# Mutating a nanobody against a FERM domain-containing protein

The target is a FERM domain-containing protein from Protostomia.

Target sequence: FYLQIKRNIYFNKVHCPLNTQCLLASYTVQSELGDFNPIEHQPGYLNNMQLIPEQNEDTERRISELHKLHRGLLPANAELNYLEHAKRLDFYGIDLHKAT

Starting nanobody, numbered sequentially along the chain: QVQLVESGGGPVEAGGSLRLSCAASGRITDNTAFAWFRQAPGKEREFLSVLIWGNGRTSIADSVKGRFTMSRDPAKITVYLQMNGLKPEDTAVYYCAAAPTIFLDLLLDGSDDNDWGQGTQVTVSS

Predicted starting complex, target first:
Amino acid sequence: FYLQIKRNIYFNKVHCPLNTQCLLASYTVQSELGDFNPIEHQPGYLNNMQLIPEQNEDTERRISELHKLHRGLLPANAELNYLEHAKRLDFYGIDLHKAT
Amino acid sequence: QVQLVESGGGPVEAGGSLRLSCAASGRITDNTAFAWFRQAPGKEREFLSVLIWGNGRTSIADSVKGRFTMSRDPAKITVYLQMNGLKPEDTAVYYCAAAPTIFLDLLLDGSDDNDWGQGTQVTVSS
Repeated sequence: FYLQIKRNIYFNKVHCPLNTQCLLASYTVQSELGDFNPIEHQPGYLNNMQLIPEQNEDTERRISELHKLHRGLLPANAELNYLEHAKRLDFYGIDLHKAT
Repeated sequence: QVQLVESGGGPVEAGGSLRLSCAASGRITDNTAFAWFRQAPGKEREFLSVLIWGNGRTSIADSVKGRFTMSRDPAKITVYLQMNGLKPEDTAVYYCAAAPTIFLDLLLDGSDDNDWGQGTQVTVSS
């Protein structure tokens, strides 16, 4: 379920605001990389992760700022936060599917 | 559901400093985030800073970075905005907002669904 929601946002371009996309991405980063570490996570550390459809230097900076705010959030809790927020988006996506 | 009361605004000369307070009550947990916004006459509300209650981490908007800092006092359940090097363009009503951290995107966007204080006026004279 978690992986399917991430895939739907990335490939199906679910309609959500940029801050929402960056917040969801930041939970993914926190879950996969752990707490922000300035030694390991030098500028550009997100280049190799496909987090959002329109990923550029500005959006990576936004995601990184949010990643820094998540210090202490355990991977399981980051995934739960992602899923709780995505429930709102899933309702939205269900309505779009019904229209087709 | 968080109640917020801002204080500490007022007139100040350019180059001066003020510390705004936002006293909070209600359900405040490690998963509550607080933000400061401001709104000048005829302008849209501007995000200034955010603080995560549980870990004390903050982020500051580029427009005020180096002059403004956000902090908290857990004993008083209060967040602060320290404003230094004030300029006439900082004249605005300053608002405190709160939301659960899972809705940090709505907080950053200044959504009406956040919990809001009533604001405190800051007036910077030249």

All structures and binding outcomes here are computed predictions, and none has been measured in an experiment.

## Round 1: D105Y

The predicted interface with the target is far less stable after D105Y. In the starting design, D105 of the binder's CDR3 lies against target residues N19, T20, L23 and H85. It hydrogen-bonds to T20 and H85 and forms a salt bridge with R88.

Tyrosine removes the negative charge and adds a large ring, and the variant cannot be placed reliably on the target. The starting design remains the parent sequence, the best design so far and the base for the next mutation.

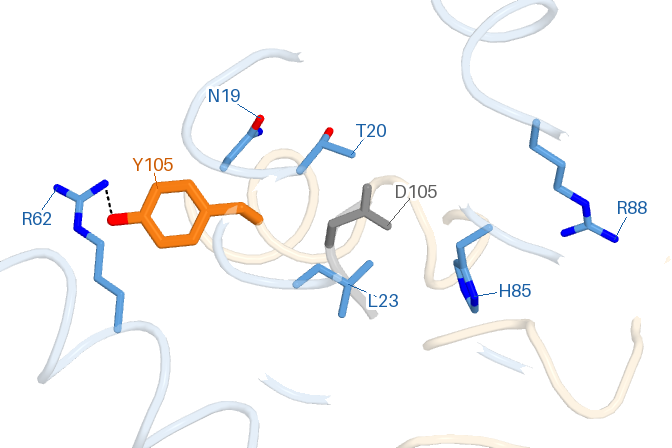
D105Y near target N19, T20, L23, H85 and R88, with the old side chain in gray, the new one in orange and target residues in blue. Throughout, dashed lines are the polar contacts of just the one model drawn; the discussion ignores those that don't recur across predictions.

## Round 2: R57F

Introduced into the parent sequence, R57F produces a large loss in predicted binding. The binder's R57, in CDR2, rests against target L69 and R71, which brings two positive charges close together. Phenylalanine removes that pairing, yet no dependable binding mode emerges. Relieving an apparent repulsion evidently does not guarantee a gain, and R57 stays.

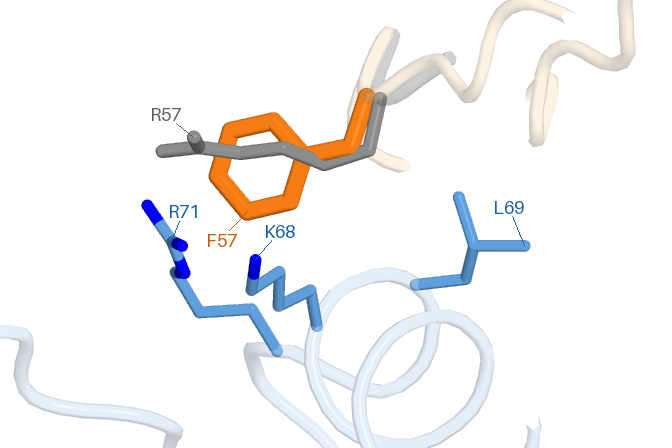
R57F beside target K68, L69 and R71.

## Round 3: D105S

For D105S, the prediction is sharply reduced binding. Serine is small and can form hydrogen bonds, but it lacks aspartate's reach and its charge for target R88. The binder's position becomes uncertain, as with tyrosine, so excess bulk alone is unlikely to explain both losses. The mutation is dropped.

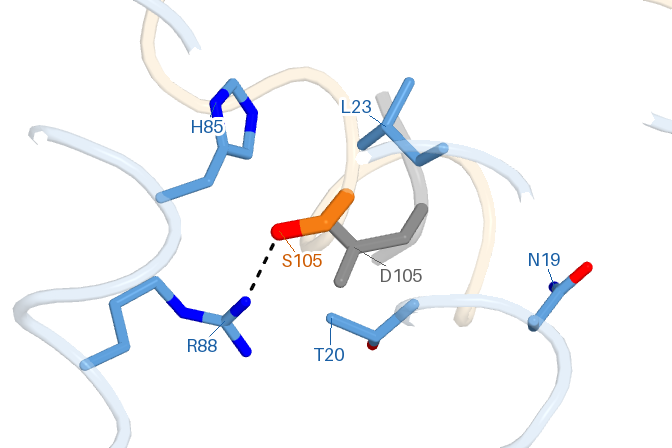
D105S among target N19, T20, L23, H85 and R88.

## Round 4: D105N

D105N in the binder is predicted to weaken binding severely. Asparagine nearly matches aspartate in shape, but it is neutral and replaces an accepting oxygen with a hydrogen-bond donor. Even this modest change leaves no reliable complex. The site around target T20 and H85 appears to need the carboxylate itself, and D105 is retained.

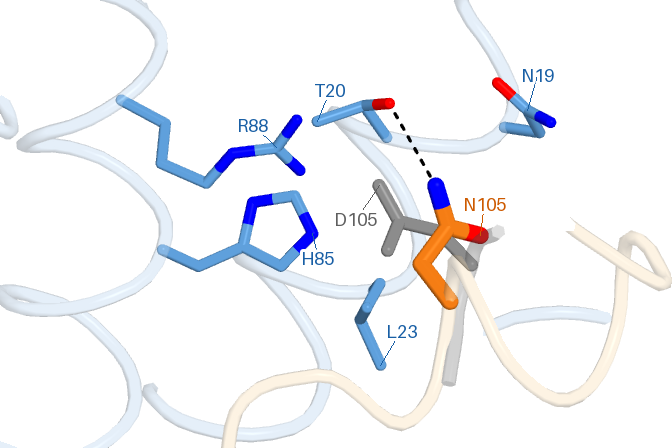
D105N with target N19, T20, L23, H85 and R88.

## Round 5: S59W

After S59W, the modelled interface is more stable. The binder's S59, in CDR2, hydrogen-bonds to target E65 and touches L69. Tryptophan gives up that bond and spreads across E65, L66 and L69, probably gaining by covering the nonpolar leucines on this helical surface.

Elsewhere, binder F103 gains contact with target H85, while D105 loses its contact with N19 and its salt bridge to R88. That salt bridge therefore seems dispensable. S59W joins the parent sequence.

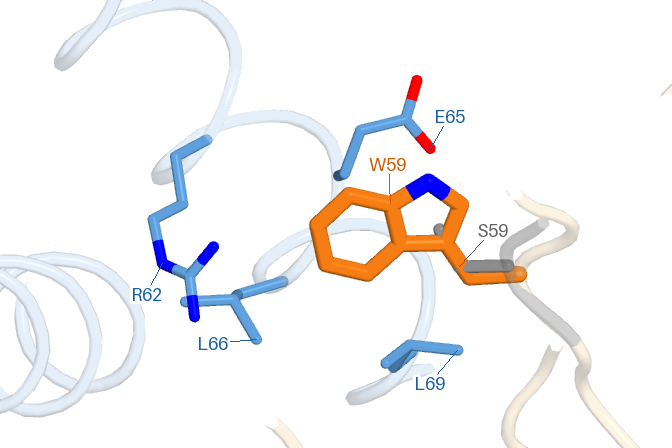
S59W against target R62, E65, L66 and L69.

## Round 6: I102Q

Placed in the new parent sequence, I102Q causes a large drop in predicted binding. The binder's I102, in CDR3, leans on target N81, and glutamine does too, so the contacts do not explain the loss. One possibility is that burying a polar amide costs interactions with water that the site does not replace. The mutation is discarded.

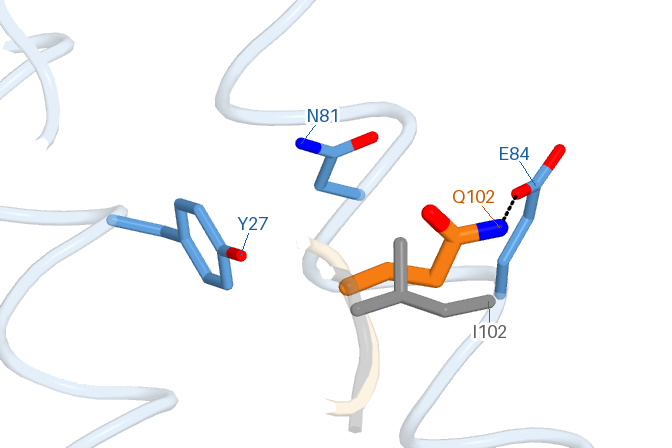
I102Q near target Y27, N81 and E84.

## Round 7: L108V

The prediction for L108V is much poorer binding. The binder's L108, in CDR3, only grazes target R62 and L66, yet shortening it to valine leaves the complex poorly defined. Such light contact hardly accounts for the effect. Leucine may help shape the loop in a way that valine, branched next to the backbone, cannot. L108 stays.

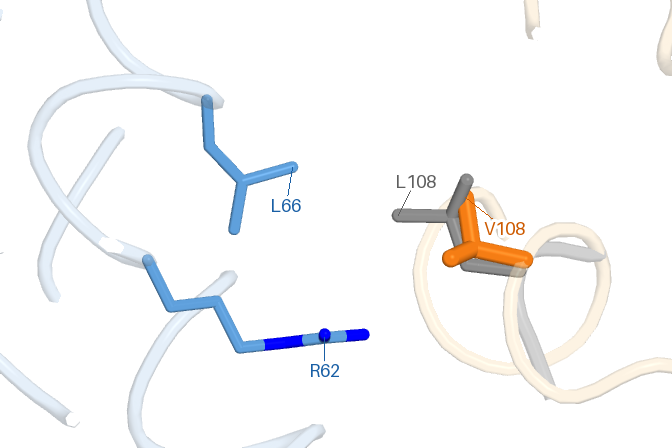
L108V laid onto the earlier design's pose, near target R62 and L66.

## Round 8: L108R

L108R in the binder greatly weakens computed binding. Arginine brings a long, positive side chain to a position near target R62, and again no trustworthy placement results. Repulsion could contribute, but it cannot explain the valine result. A need for leucine's nonpolar shape fits both, and the parent sequence is unchanged.

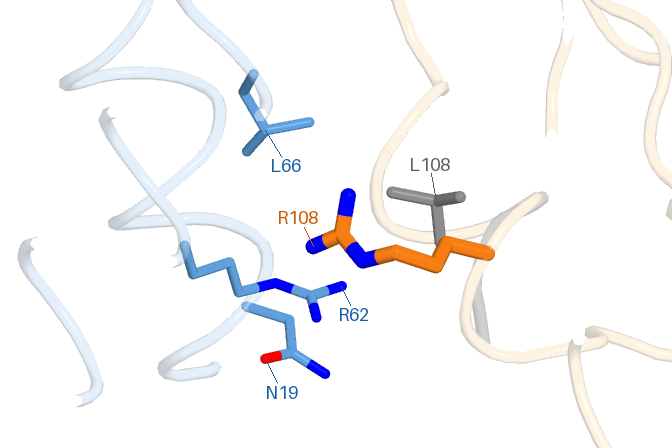
L108R laid onto the earlier design's pose, near target N19, R62 and L66.

## Round 9: D105Y

With D105Y, now made alongside W59, the predicted interface is again far less stable. In this parent sequence, binder D105 has no salt bridge to lose, but it still hydrogen-bonds to target T20 and H85 and touches L23. Tyrosine once more leaves the binding mode unresolved, suggesting that the hydrogen bonds and close fit matter in their own right. D105 is kept.

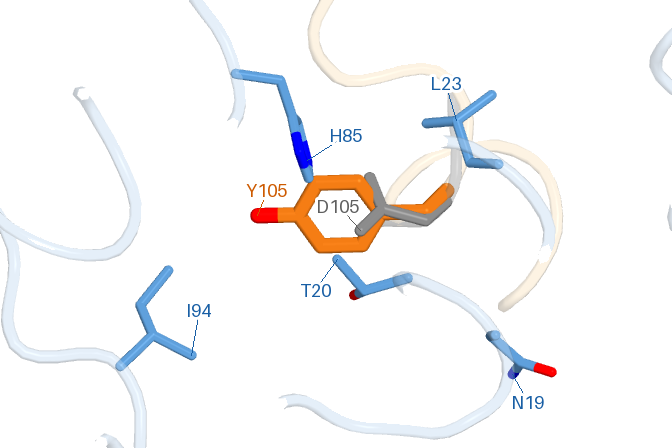
D105Y near target N19, T20, L23 and H85.

## Round 10: I102F

Introduced into the parent sequence, I102F produces a loss in predicted binding. Phenylalanine keeps isoleucine's contact with target N81 and also reaches E84. Touching more of the target is not enough here, perhaps because a broad, rigid ring fits the space poorly. The mutation is set aside.

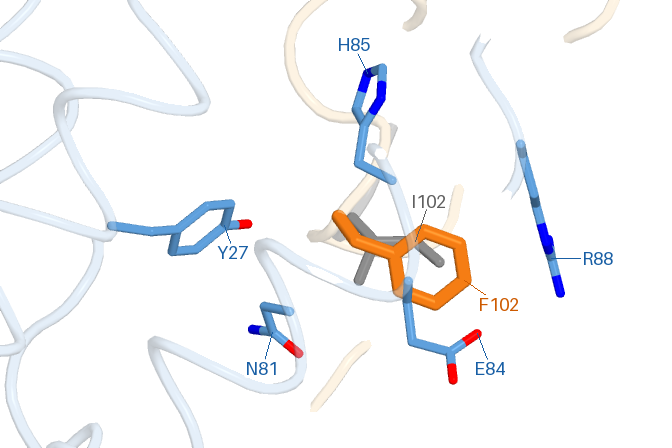
I102F near target Y27, N81, E84, H85 and R88.

## Round 11: I102L

For I102L, the predicted effect is enhanced binding. Leucine extends the contact from target N81 to E84, as phenylalanine does, but with a smaller, more flexible side chain. Meanwhile, binder D105 regains contact with target N19, and F103 loses contact with H85.

Leucine and isoleucine are isomers, so the gain probably reflects where the side chain branches. I102L is carried forward with S59W.

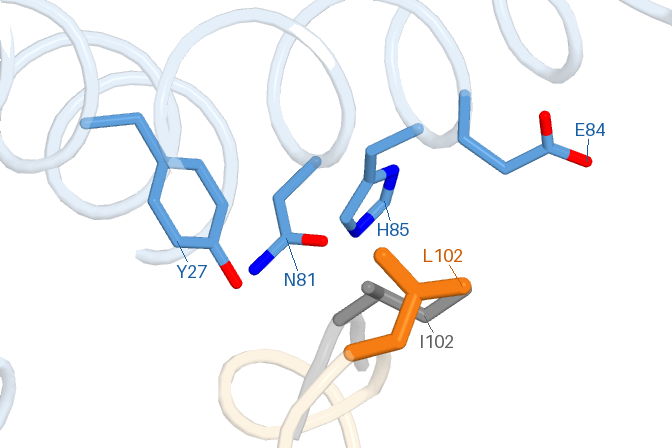
I102L near target Y27, N81, E84 and H85.

## Round 12: N55A

N55A in the binder is expected to weaken binding. N55, in CDR2, hydrogen-bonds to the target backbone at L69 and R71, where a helix gives way to a loop. Alanine has no polar side-chain group and makes no lasting contact. A new hydrogen bond from the backbone of binder L102 to target H85 apparently does not compensate, so N55 stays.

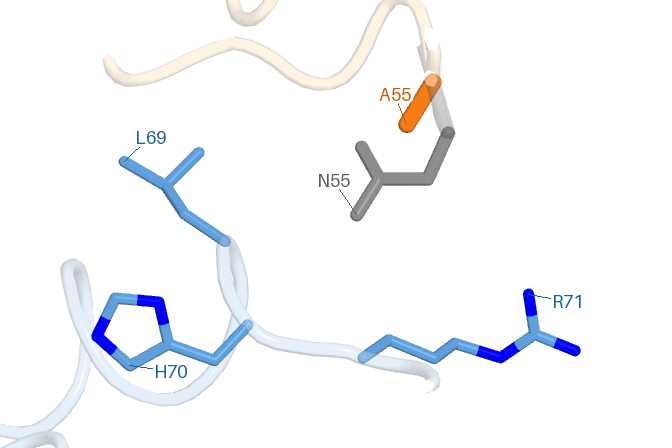
N55A beside target L69, H70 and R71.

## Round 13: R57E

The modelled interface is far less stable after R57E. Replacing the binder's arginine with glutamate could in principle turn repulsion from target R71 into attraction. Instead, the contacts with L69 and R71 give way to a complex that cannot be modelled with confidence. Simple charge matching is a poor guide at this position, and R57 remains.

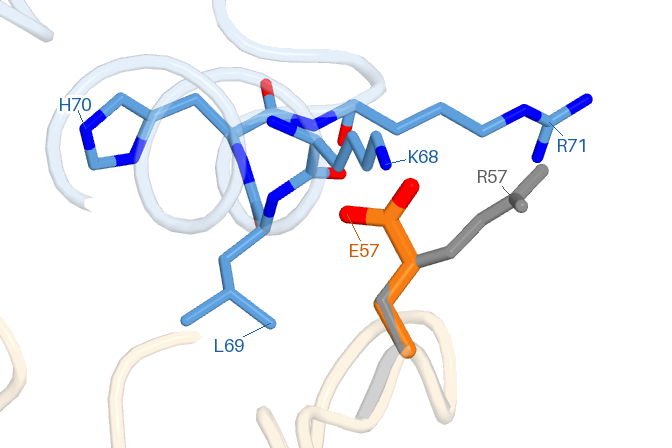
R57E laid onto the earlier design's pose, near target K68, L69, H70 and R71.

## Round 14: L106R

Added to the parent sequence, L106R produces a gain in predicted binding. The binder's L106, in CDR3, only brushes target R88, and arginine makes no persistent target contact. Binder L104 also loses its contact with target L66.

These contacts do not explain the improvement. A charged side chain may simply suit a position that appears to face solvent. L106R enters the parent sequence alongside S59W and I102L.

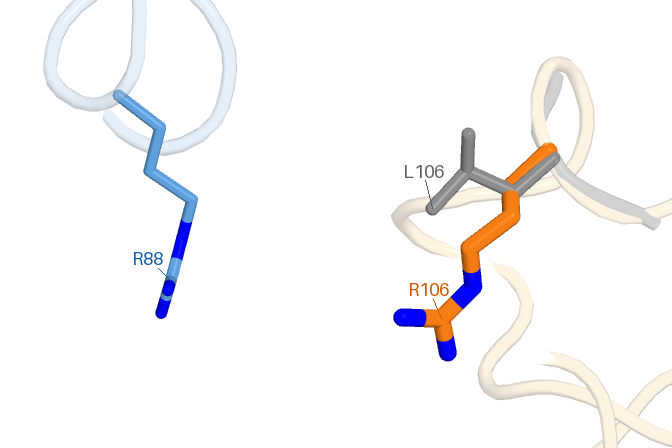
L106R near target R88.

## Round 15: L102Q

The prediction for L102Q is sharply reduced binding. Glutamine touches target N81 and E84 just as the binder's leucine does, so the difference presumably lies in side-chain chemistry. This echoes round 6 and suggests that the position favors an aliphatic residue despite its polar neighbors. L102 is retained.

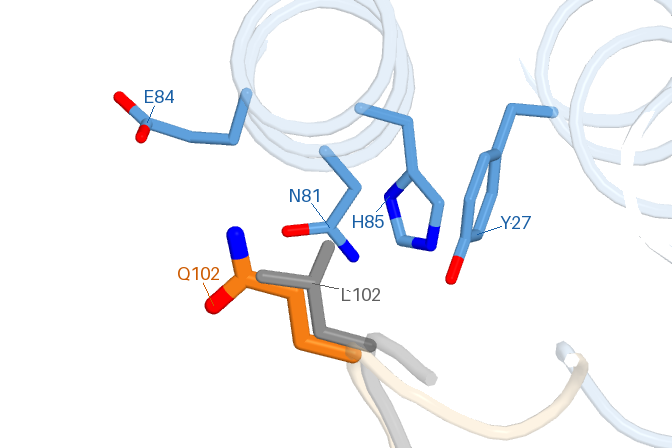
L102Q near target Y27, N81, E84 and H85.

## Round 16: R57A

R57A in the binder leaves predicted binding about as it is. Alanine still touches target L69 but gives up R71, losing both the contact and the like-charge pairing, effects that may offset each other. The backbone of binder T101 also loses its hydrogen bond to target Y27. Arginine thus seems unnecessary at position 57, but with no clear gain the parent sequence keeps it.

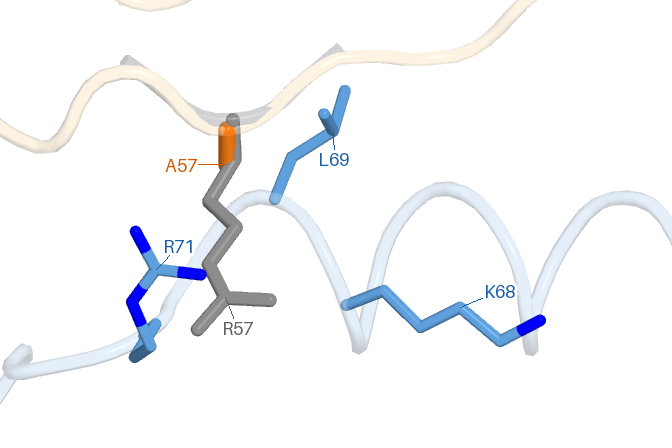
R57A beside target K68, L69 and R71.

## Round 17: D109I

After D109I, the computed interface is less stable. The binder's D109, in CDR3, touches target N19 and hydrogen-bonds to it. Isoleucine preserves the contact but cannot form the bond. Binder L108 also loses a contact it has by now made with N19, while the D105 backbone gains a hydrogen bond to that residue. The exposed amide of N19 probably favors a polar partner, and D109 stays.

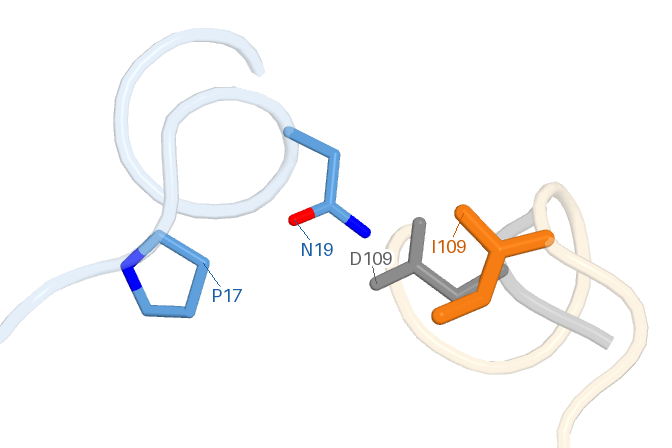
D109I beside target P17 and N19.

## Round 18: R57W

Introduced into the parent sequence, R57W produces a loss in predicted binding. Tryptophan keeps the contacts with target L69 and R71 and removes the positive charge, so the contacts offer no clear cause. Taken with the phenylalanine, glutamate and alanine variants, it suggests that this site tolerates a small side chain better than a ring or an acid. The mutation is not kept.

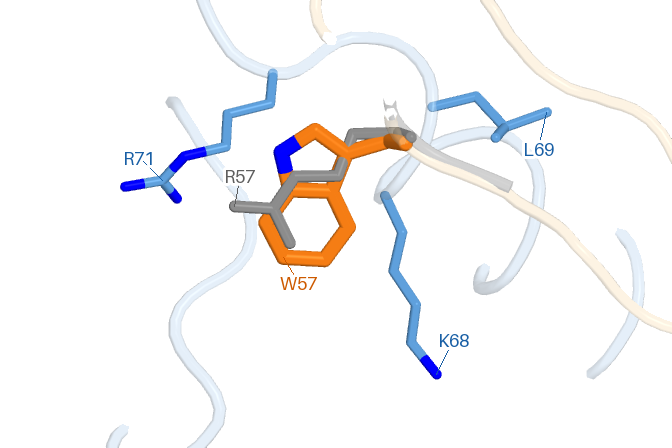
R57W beside target K68, L69 and R71.

## Round 19: W59Y

For W59Y, the predicted effect is much weaker binding. In the current parent sequence, binder W59 covers target R62, E65, L66 and L69, whereas tyrosine reaches only E65 and L69. Binder L108 also loses contact with target N19, although L102 gains one with H85. Tryptophan's broader double ring appears necessary to span this patch, and W59 is retained.

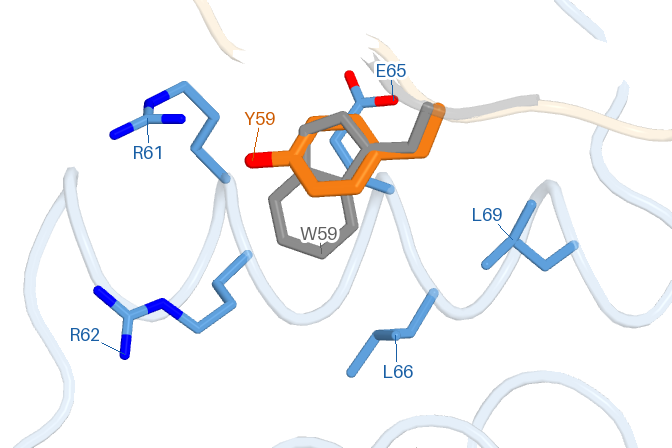
W59Y against target R62, E65, L66 and L69.

## The final design

The best design combines S59W, I102L and L106R. It is predicted to bind far better than the starting nanobody, and its interface is modelled with confidence.

Final sequence: QVQLVESGGGPVEAGGSLRLSCAASGRITDNTAFAWFRQAPGKEREFLSVLIWGNGRTWIADSVKGRFTMSRDPAKITVYLQMNGLKPEDTAVYYCAAAPTLFLDRLLDGSDDNDWGQGTQVTVSS

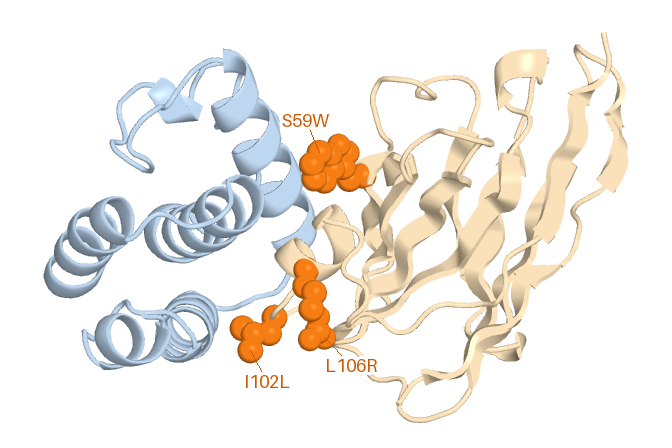
The whole final complex, with the target in pale blue, the binder in pale orange and side chains that differ from the start as orange spheres.

## What this target wants from a binder

On the CDR2 side, the predictions favor tryptophan at binder position 59, covering target R62, E65, L66 and L69. Serine and tyrosine both fare worse. Binder I52 also rests against L69, and N55 supplies hydrogen bonds to the target backbone that appear worth preserving. At position 57, arginine and alanine perform similarly, while phenylalanine, tryptophan and glutamate are disfavored.

In CDR3, the predictions favor aspartate at 105, hydrogen-bonded to target T20 and H85, and even asparagine is a poor substitute. Aspartate at 109 suits target N19 better than isoleucine does. Position 102 does best with leucine against target N81 and E84, with isoleucine next, and phenylalanine and especially glutamine are best avoided. Leucine is also preferred to valine or arginine at 108, despite its light contact. Arginine is favored over leucine at 106 without steadily touching the target.

Binder T101, F103 and L104 complete the modelled interface, meeting target Y27, the H85 and R88 pair, and L23 respectively, though their own preferences are untested. Overall, the predictions favor well-fitted nonpolar side chains alongside the hydrogen bonds of N55, D105 and D109, and they give little support to adding bulk or matching charges on proximity alone.